Q: The target is a nucleotidyltransferase from Cytophagales, possibly a single domain of it: MTPKLKEVQAFFELLNKHVVEYMIIGGVAVNVHGYTRATGDLDIWYNPTEENYQKLLATIREFGFDTSEIENASKDPLKAFIRIPLESFYIELLAIIDGKLNYYEVYNRAYEFEINDKLTVKVIGYDDLIQNKIMARRVKDLDDIAQLERRRANNK

The starting minibinder is: MKLEEISEEEIDKLVDELAEPDTPPGLYYILSLIIDSERKEKGLEPVDFRELKKRIEKVVKRKRKELQ

Here is the predicted structure of the unmutated complex.
């Protein structure tokens, strides 16, 4: 496995090691659910509780990044702006997403996606992904919704 | 050489460089992210994931056979 992929796999392993509450959203989630499009970054929604935020910061530190700028910018988990620069793209860590979605309800519906026999990650569920895209109302999100619905109908 | 042929050759080169025998299918979605980002740095259009997935699967399968 290439170093770039090993790095991303290691980040997921650390998220799970620290028992961080998170789920993959955005363009990667779109691709997991069967619509194919280019995506620029790895988007992750995390539960913005103080306890979970500290687990996330510990994860980022063990991954090898200094968290002091993140902590200095805001002590409020809901206002944290977190982007982890990888060589080819960013890991974007979001406290808040569009769609009036409740984190715990969405997490309970989230899809358990197997990376390999020892690593499973959480991905936002199909219906919640659609709701997130509708409420965002961006042009690319509307196209994502149309393609997802077309694929869902064809696969039944 | 046409632009289309250059783009197709660049896709095949990236997939061959980045896809390994031990690449689990669950990471193909992340591998496509890496490939699209490297293409963007070269001013190239992103690749449809369905097409890219097929290329990744072919290369992984070929490389796994080479290890037997």
């Amino acid at each position: 496995m290439t170093p770039k992929l090993k790095e991303v796999q290691a980040f997921f392993e650390l998220l799970n090691k620290h028992v961080v509450e998170y789920m993959i959203i955005g363009g990667v989630a779109v691709n997991v659910h069967g619509y194919t499009r280019a995506t620029g970054d790895l988007d992750i929604w995390y539960n913005p509780t103080e306890e979970n935020y500290q687990k996330l910061l510990a994860t980022i530190r063990e991954f090898g990044f200094d968290t002091s700028e993140i902590e200095n910018a805001s002590k409020d988990p809901l206002k944290a702006f977190i982007r982890i620069p990888l060589e080819s793209f960013y890991i974007e860590l979001l406290a808040i997403i569009d769609g009036k979605l409740n984190y715990y309800e969405v997490y309970n519906r989230a899809y358990e996606f197997e990376i390999n026999d020892k690593l499973t990650v959480k991905v936002i569920g199909y219906d919640d992904l659609i709701q997130n895209k509708i409420m965002a109302r961006r042009v690319k999100d509307l196209d994502d919704i149309a393609q997802l619905e077309r694929r869902r109908a064809n696969n039944k | 050489m046409k632009l289309e042929e250059i783009s197709e050759e660049e896709i095949d080169k990236l997939v061959d460089e980045l896809a390994e025998p031990d690449t689990p299918p669950g990471l193909y979605y992340i591998l496509s992210l890496i490939i699209d980002s490297e293409r963007k740095e070269k001013g190239l259009e992103p690749v449809d994931f369905r097409e890219l997935k097929k290329r990744i699967e072919k290369v992984v399968k070929r490389k796994r056979k080479e290890l037997q």

A: All structures and binding effects here are computed by a model, not measured.

Q: The first candidate is E20I. What comes of replacing this loop glutamate, which lies against target M1 and T2?

A: Computed binding goes down sharply, and the model cannot place the binder with confidence. A branched, oily side chain may suit this loop beside the target's N-terminus less than a flexible, charged one.

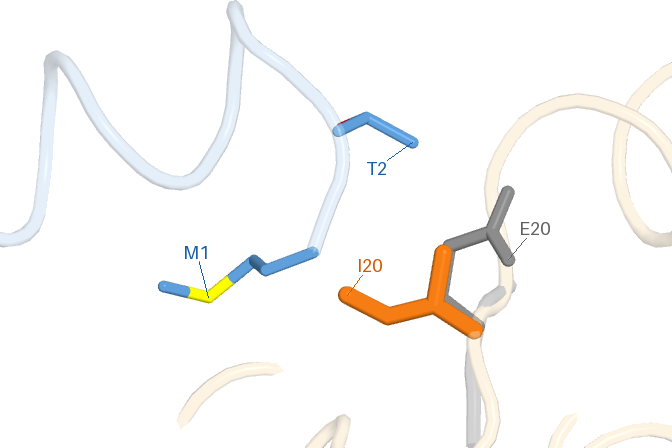
E20I laid onto the earlier pose near target M1 and T2, with the old side chain gray, the new one orange and target residues blue. Only one of the repeated predictions is pictured each time, with dashes for its possible hydrogen bonds; the text goes by what most predictions agree on, which may be fewer bonds.

Q: What about D48P? This loop aspartate hydrogen-bonds to target T36.

A: It scores below the starting design. Proline makes no lasting contact with the target, and binder P46 leaves target A38. Binder L33 also trades target G40 for A38. Losing the hydrogen bond is the likely cost.

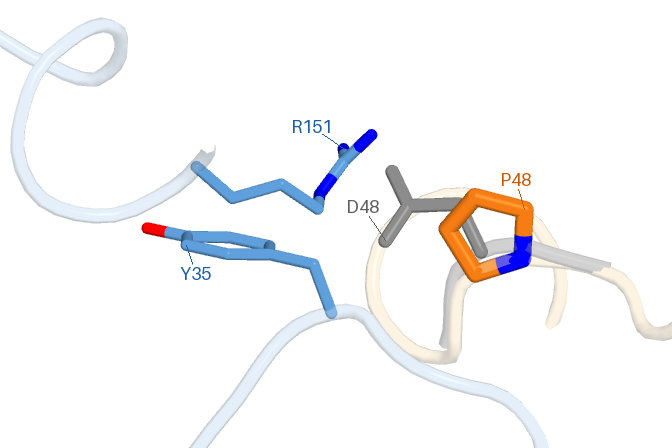
D48P with the old binder laid onto the new pose, near target Y35 and R151.

Q: Next come E20P and P24E together. Both sit in a loop, with E20 against target M1 and T2, and P24 against target N116.

A: The pair is predicted to destabilize the complex severely, and no reliable pose emerges. Moving a proline may reshape the loop, though neither swap can be blamed individually.

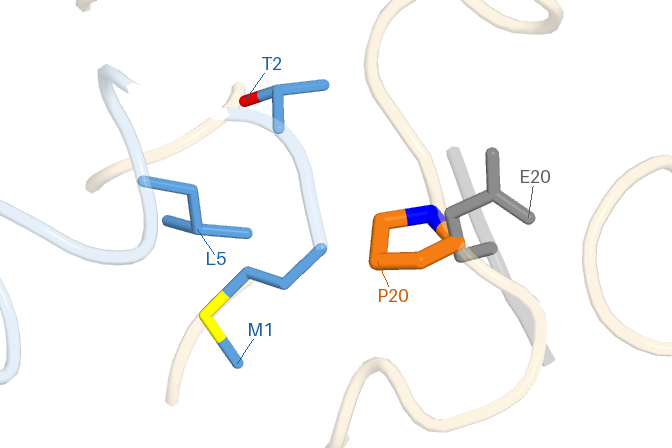
E20P beside target M1, T2 and L5.

Q: How do L33A and S37A fare together? In the binder's second helix, L33 touches target V28, T39, G40, D41, L42 and F89, while S37 rests on target S88 and hydrogen-bonds to its backbone.

A: Computed binding goes up, and this candidate becomes the template, the design that later swaps build on. A33 touches target T39 and F89, and A37 touches G40 and F89. Binder I30 now reaches target V28, and binder E41 reaches S88. Small, helix-friendly side chains may let the helix settle more snugly, but the credit belongs to the pair.

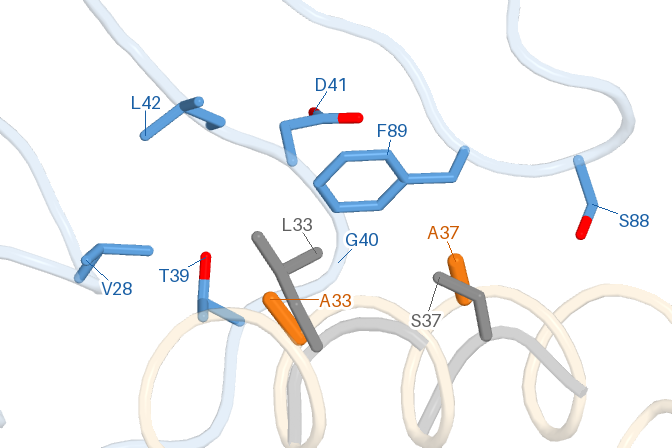
L33A and S37A among target V28, T39, G40, D41, L42, S88 and F89.

Q: And Y29L, in the same helix? The tyrosine lies against target N31, V32 and F113.

A: It is inferior to the template by the score. Leucine keeps target V32 and F113 and gains V28 but loses N31, while binder I30 slips off target L42. This partly polar patch may want more than a purely oily side chain.

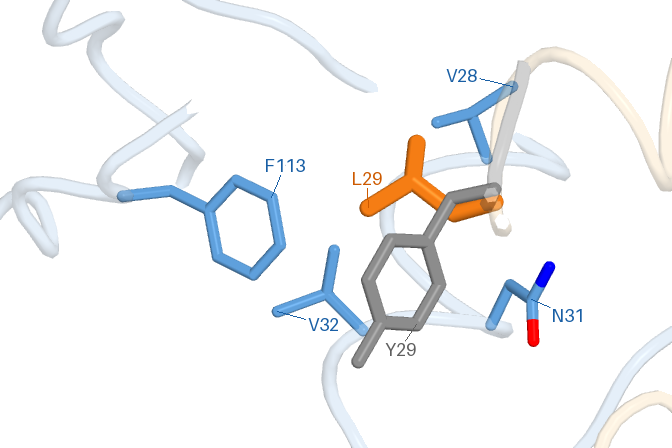
Y29L with target V28, N31, V32 and F113.

Q: D48P now appears on the template with both alanines, where D48 rests on target T36 without a hydrogen bond. What happens?

A: Here it is predicted to boost binding, and it is carried forward. Proline only grazes target T36, R37 and A38, and binder I30 loses target F12, so the contacts do not explain the gain. With no hydrogen bond left to sacrifice, stiffening the loop may pay off. The same swap can evidently go either way depending on its background.

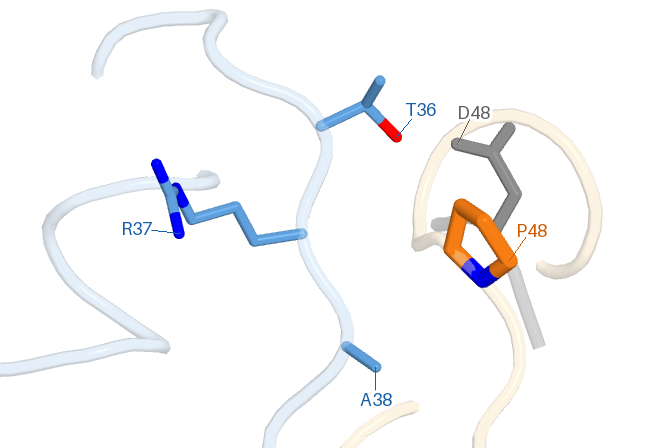
D48P near target T36, R37 and A38.

Q: What does R50N do? This arginine in the third helix leans on target T36 and hydrogen-bonds to it through its own backbone.

A: Computed binding is essentially unchanged, so the template keeps arginine. Asparagine preserves both interactions and adds another hydrogen bond to T36. The backbone bond may matter more than the side chain's length or charge.

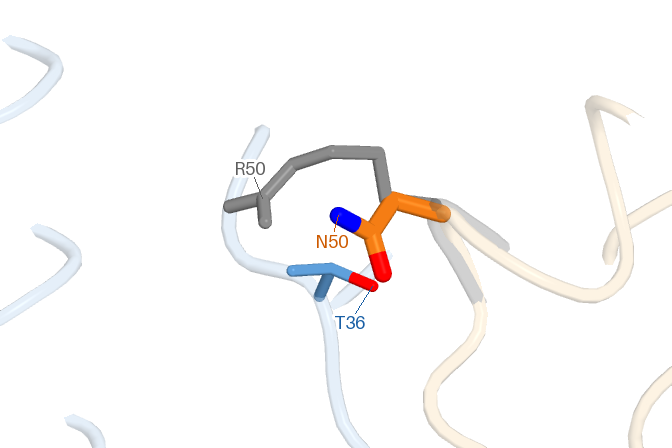
R50N beside target T36.

Q: Next is A33W, where the alanine touches target T39 and F89.

A: It scores far below the template, with no trustworthy placement of the binder. Tryptophan is probably too big for the space between the helix and the target.

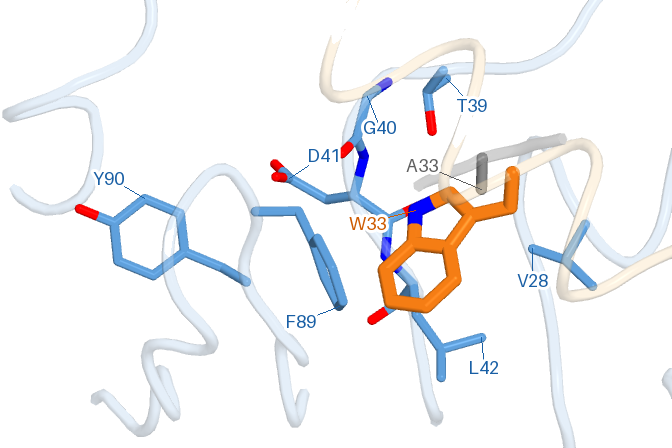
A33W among target V28, T39, G40, D41, L42, F89 and Y90.

Q: What about T23Q with R50K? Loop residue T23 just brushes target M1 and L5, and R50 has its packing and backbone bond with target T36.

A: Together they are predicted to diminish binding greatly. Q23 sits more firmly on M1 and L5, but binder P24 loses target M1 and binder L27 loses target Q9. K50 still touches T36, without the backbone bond. Either a displaced loop or that missing bond could be responsible.

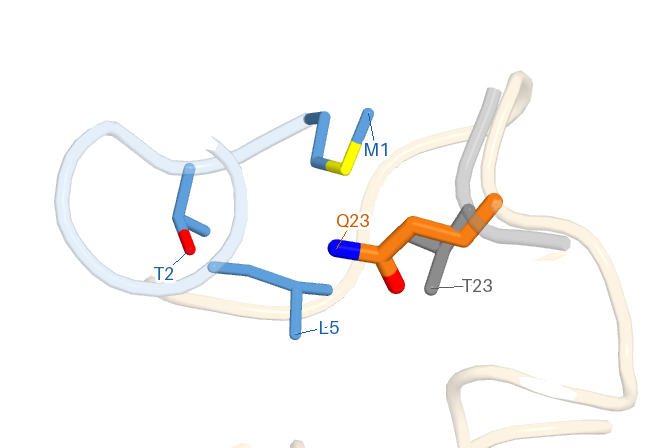
T23Q near target M1, T2 and L5.

Q: And D36N? This aspartate in the second helix hydrogen-bonds to the backbone of target T39.

A: It is superior by the score and joins the template. Asparagine keeps the hydrogen bond and also nestles against T39, while the contact with target G40 passes from binder A37 to A33. A neutral amide may be easier to bury against this loop than a charged carboxylate.

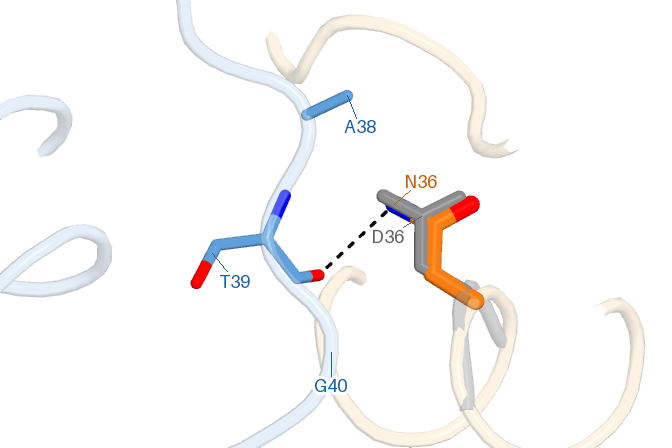
D36N beside target A38, T39 and G40.

Q: How does I30W fare? The isoleucine, also in the second helix, sits among target L5, V8, V28 and L42.

A: Computed binding falls steeply. Tryptophan keeps V8 and L42 and reaches target F12, I24, I115 and V121, but gives up L5 and V28. Binder L27 also loses target Q9. The large ring probably disturbs the helix's seating, so touching more hydrophobic residues need not mean a better fit.

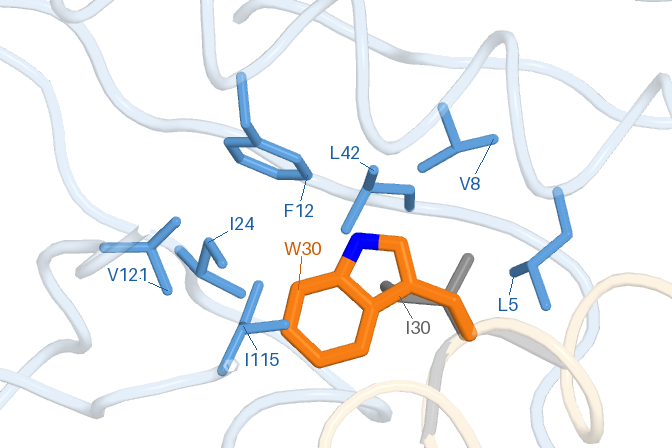
I30W among target L5, V8, F12, I24, L42, I115 and V121.

Q: Then there is L27Q with A33T, both in that helix. L27 touches target M1, L5, Q9 and I115, and A33 touches T39, G40 and F89.

A: This candidate scores below the template. Q27 hydrogen-bonds to Q9 and keeps L5 and I115 but loses M1, while T33 adds target D41. Binder E20 gains a hydrogen bond to M1's backbone and binder P24 reaches target N116, but binder I30 leaves target V28. Polarity at 27 or crowding at 33 could outweigh the new bonds; the two effects cannot be separated.

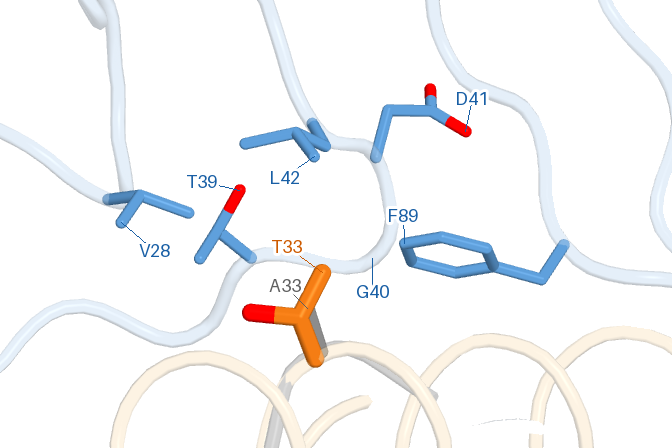
A33T among target V28, T39, G40, D41, L42 and F89.

Q: What about E41G, further along the helix, where glutamate rests on target S88?

A: Computed binding holds about level, and the template stays. Glycine has no persistent contact with the target, which suggests this peripheral interaction contributes little.

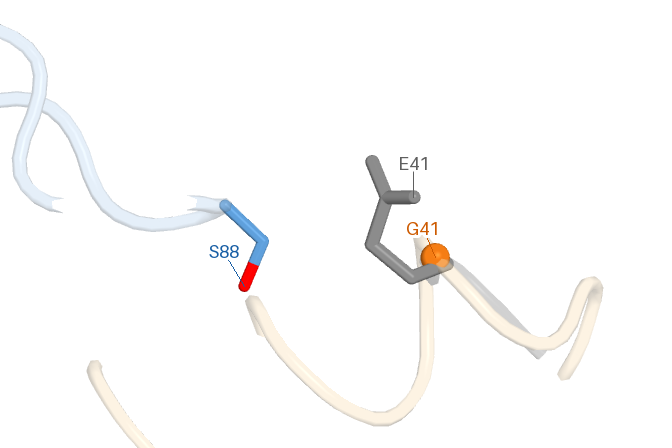
E41G near target S88.

Q: Y29N replaces the tyrosine lying against target N31, V32 and F113. What is the result?

A: It scores about even with the template, which retains tyrosine. Asparagine gives up V32 and F113, but touches target V28 and N31 and hydrogen-bonds to N31 and the backbone of V28. Those bonds plausibly make up for the lost ring. Both tyrosine and asparagine engage N31, whereas leucine does not.

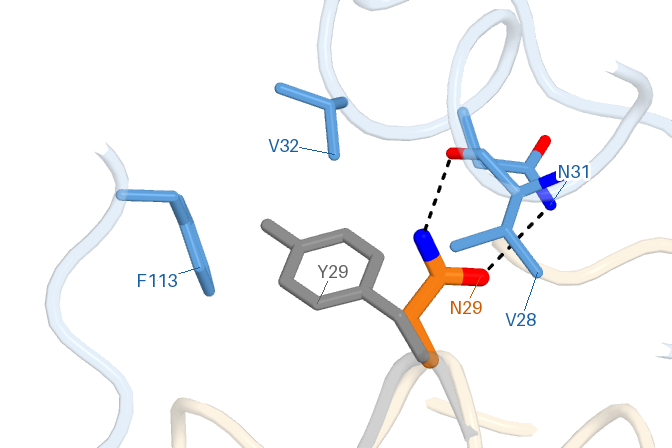
Y29N with target V28, N31, V32 and F113.

Q: And I34Y with P48N? I34, in the second helix, touches target K4, L5 and F89, while loop residue P48 skims T36, R37 and A38.

A: The pair is predicted to destabilize the complex. Y34 keeps K4 and F89 but loses L5, and N48 skims the same residues as proline. Binder P24 leaves target M1, binder L27 leaves L5, and the salt bridge from binder E38 to target K4 breaks. Tyrosine may push the helix away from the target's first helix, though a looser loop at 48 could also contribute.

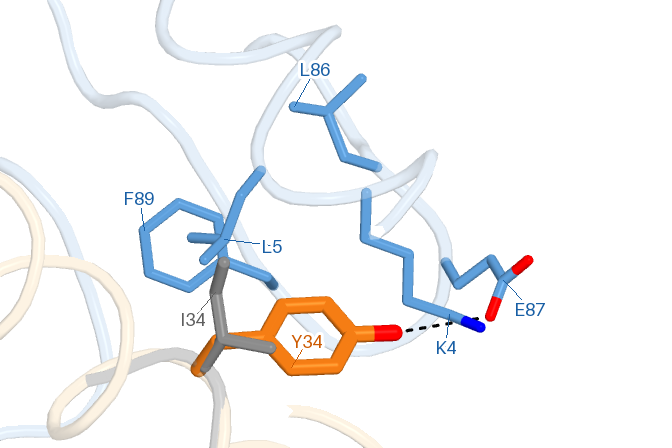
I34Y among target K4, L5, L86, E87 and F89.

Q: What does L31P do? This leucine in the second helix lies against target L5.

A: Computed binding drops heavily, and the model finds no convincing pose. Proline lacks the backbone hydrogen a helix needs, so it probably distorts the segment carrying most of the interface.

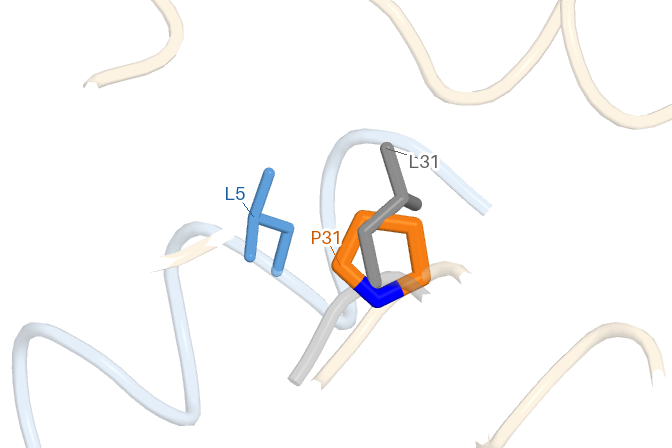
L31P beside target L5.

Q: Which design comes out best overall?

A: The one combining L33A, D36N, S37A and D48P. It scores far above the start, with a confidently predicted interface.

Its sequence is: MKLEEISEEEIDKLVDELAEPDTPPGLYYILSAIINAERKEKGLEPVPFRELKKRIEKVVKRKRKELQ

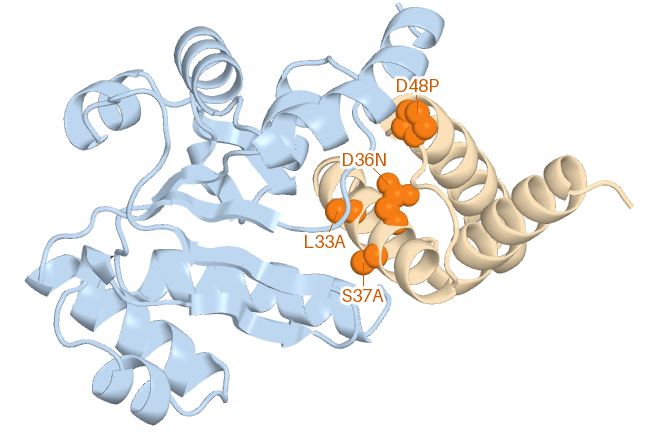
The whole final complex, with the target pale blue, the binder pale orange and side chains that differ from the start as orange spheres.

Q: What does this target want from a binder?

A: The predictions favor an unbroken helix with medium-sized hydrophobic side chains at binder positions 27, 30, 31 and 34, covering the surface around target L5, V8, V28, L42, F89 and I115. They favor alanines as a pair at 33 and 37, close to target F89, and a neutral asparagine at 36 bonded to the backbone of target T39. Position 29 does best with a side chain that engages target N31, either tyrosine or asparagine.

Around that core, the best design keeps binder E20, D22 and P24 against target M1, a salt bridge from binder E38 to target K4, and backbone hydrogen bonds from binder F49 and R50 to target T36. Proline at 48 is favored only in the alanine-bearing background. Position 41 tolerates glycine, and 50 tolerates asparagine.

The predictions argue against tryptophan at 30 or 33, proline at 31, leucine at 29 and isoleucine at 20. Glutamine at 27, threonine at 33, tyrosine at 34 and the other changes to the loop at 20 to 24 are also suspect, though they appear only in paired swaps.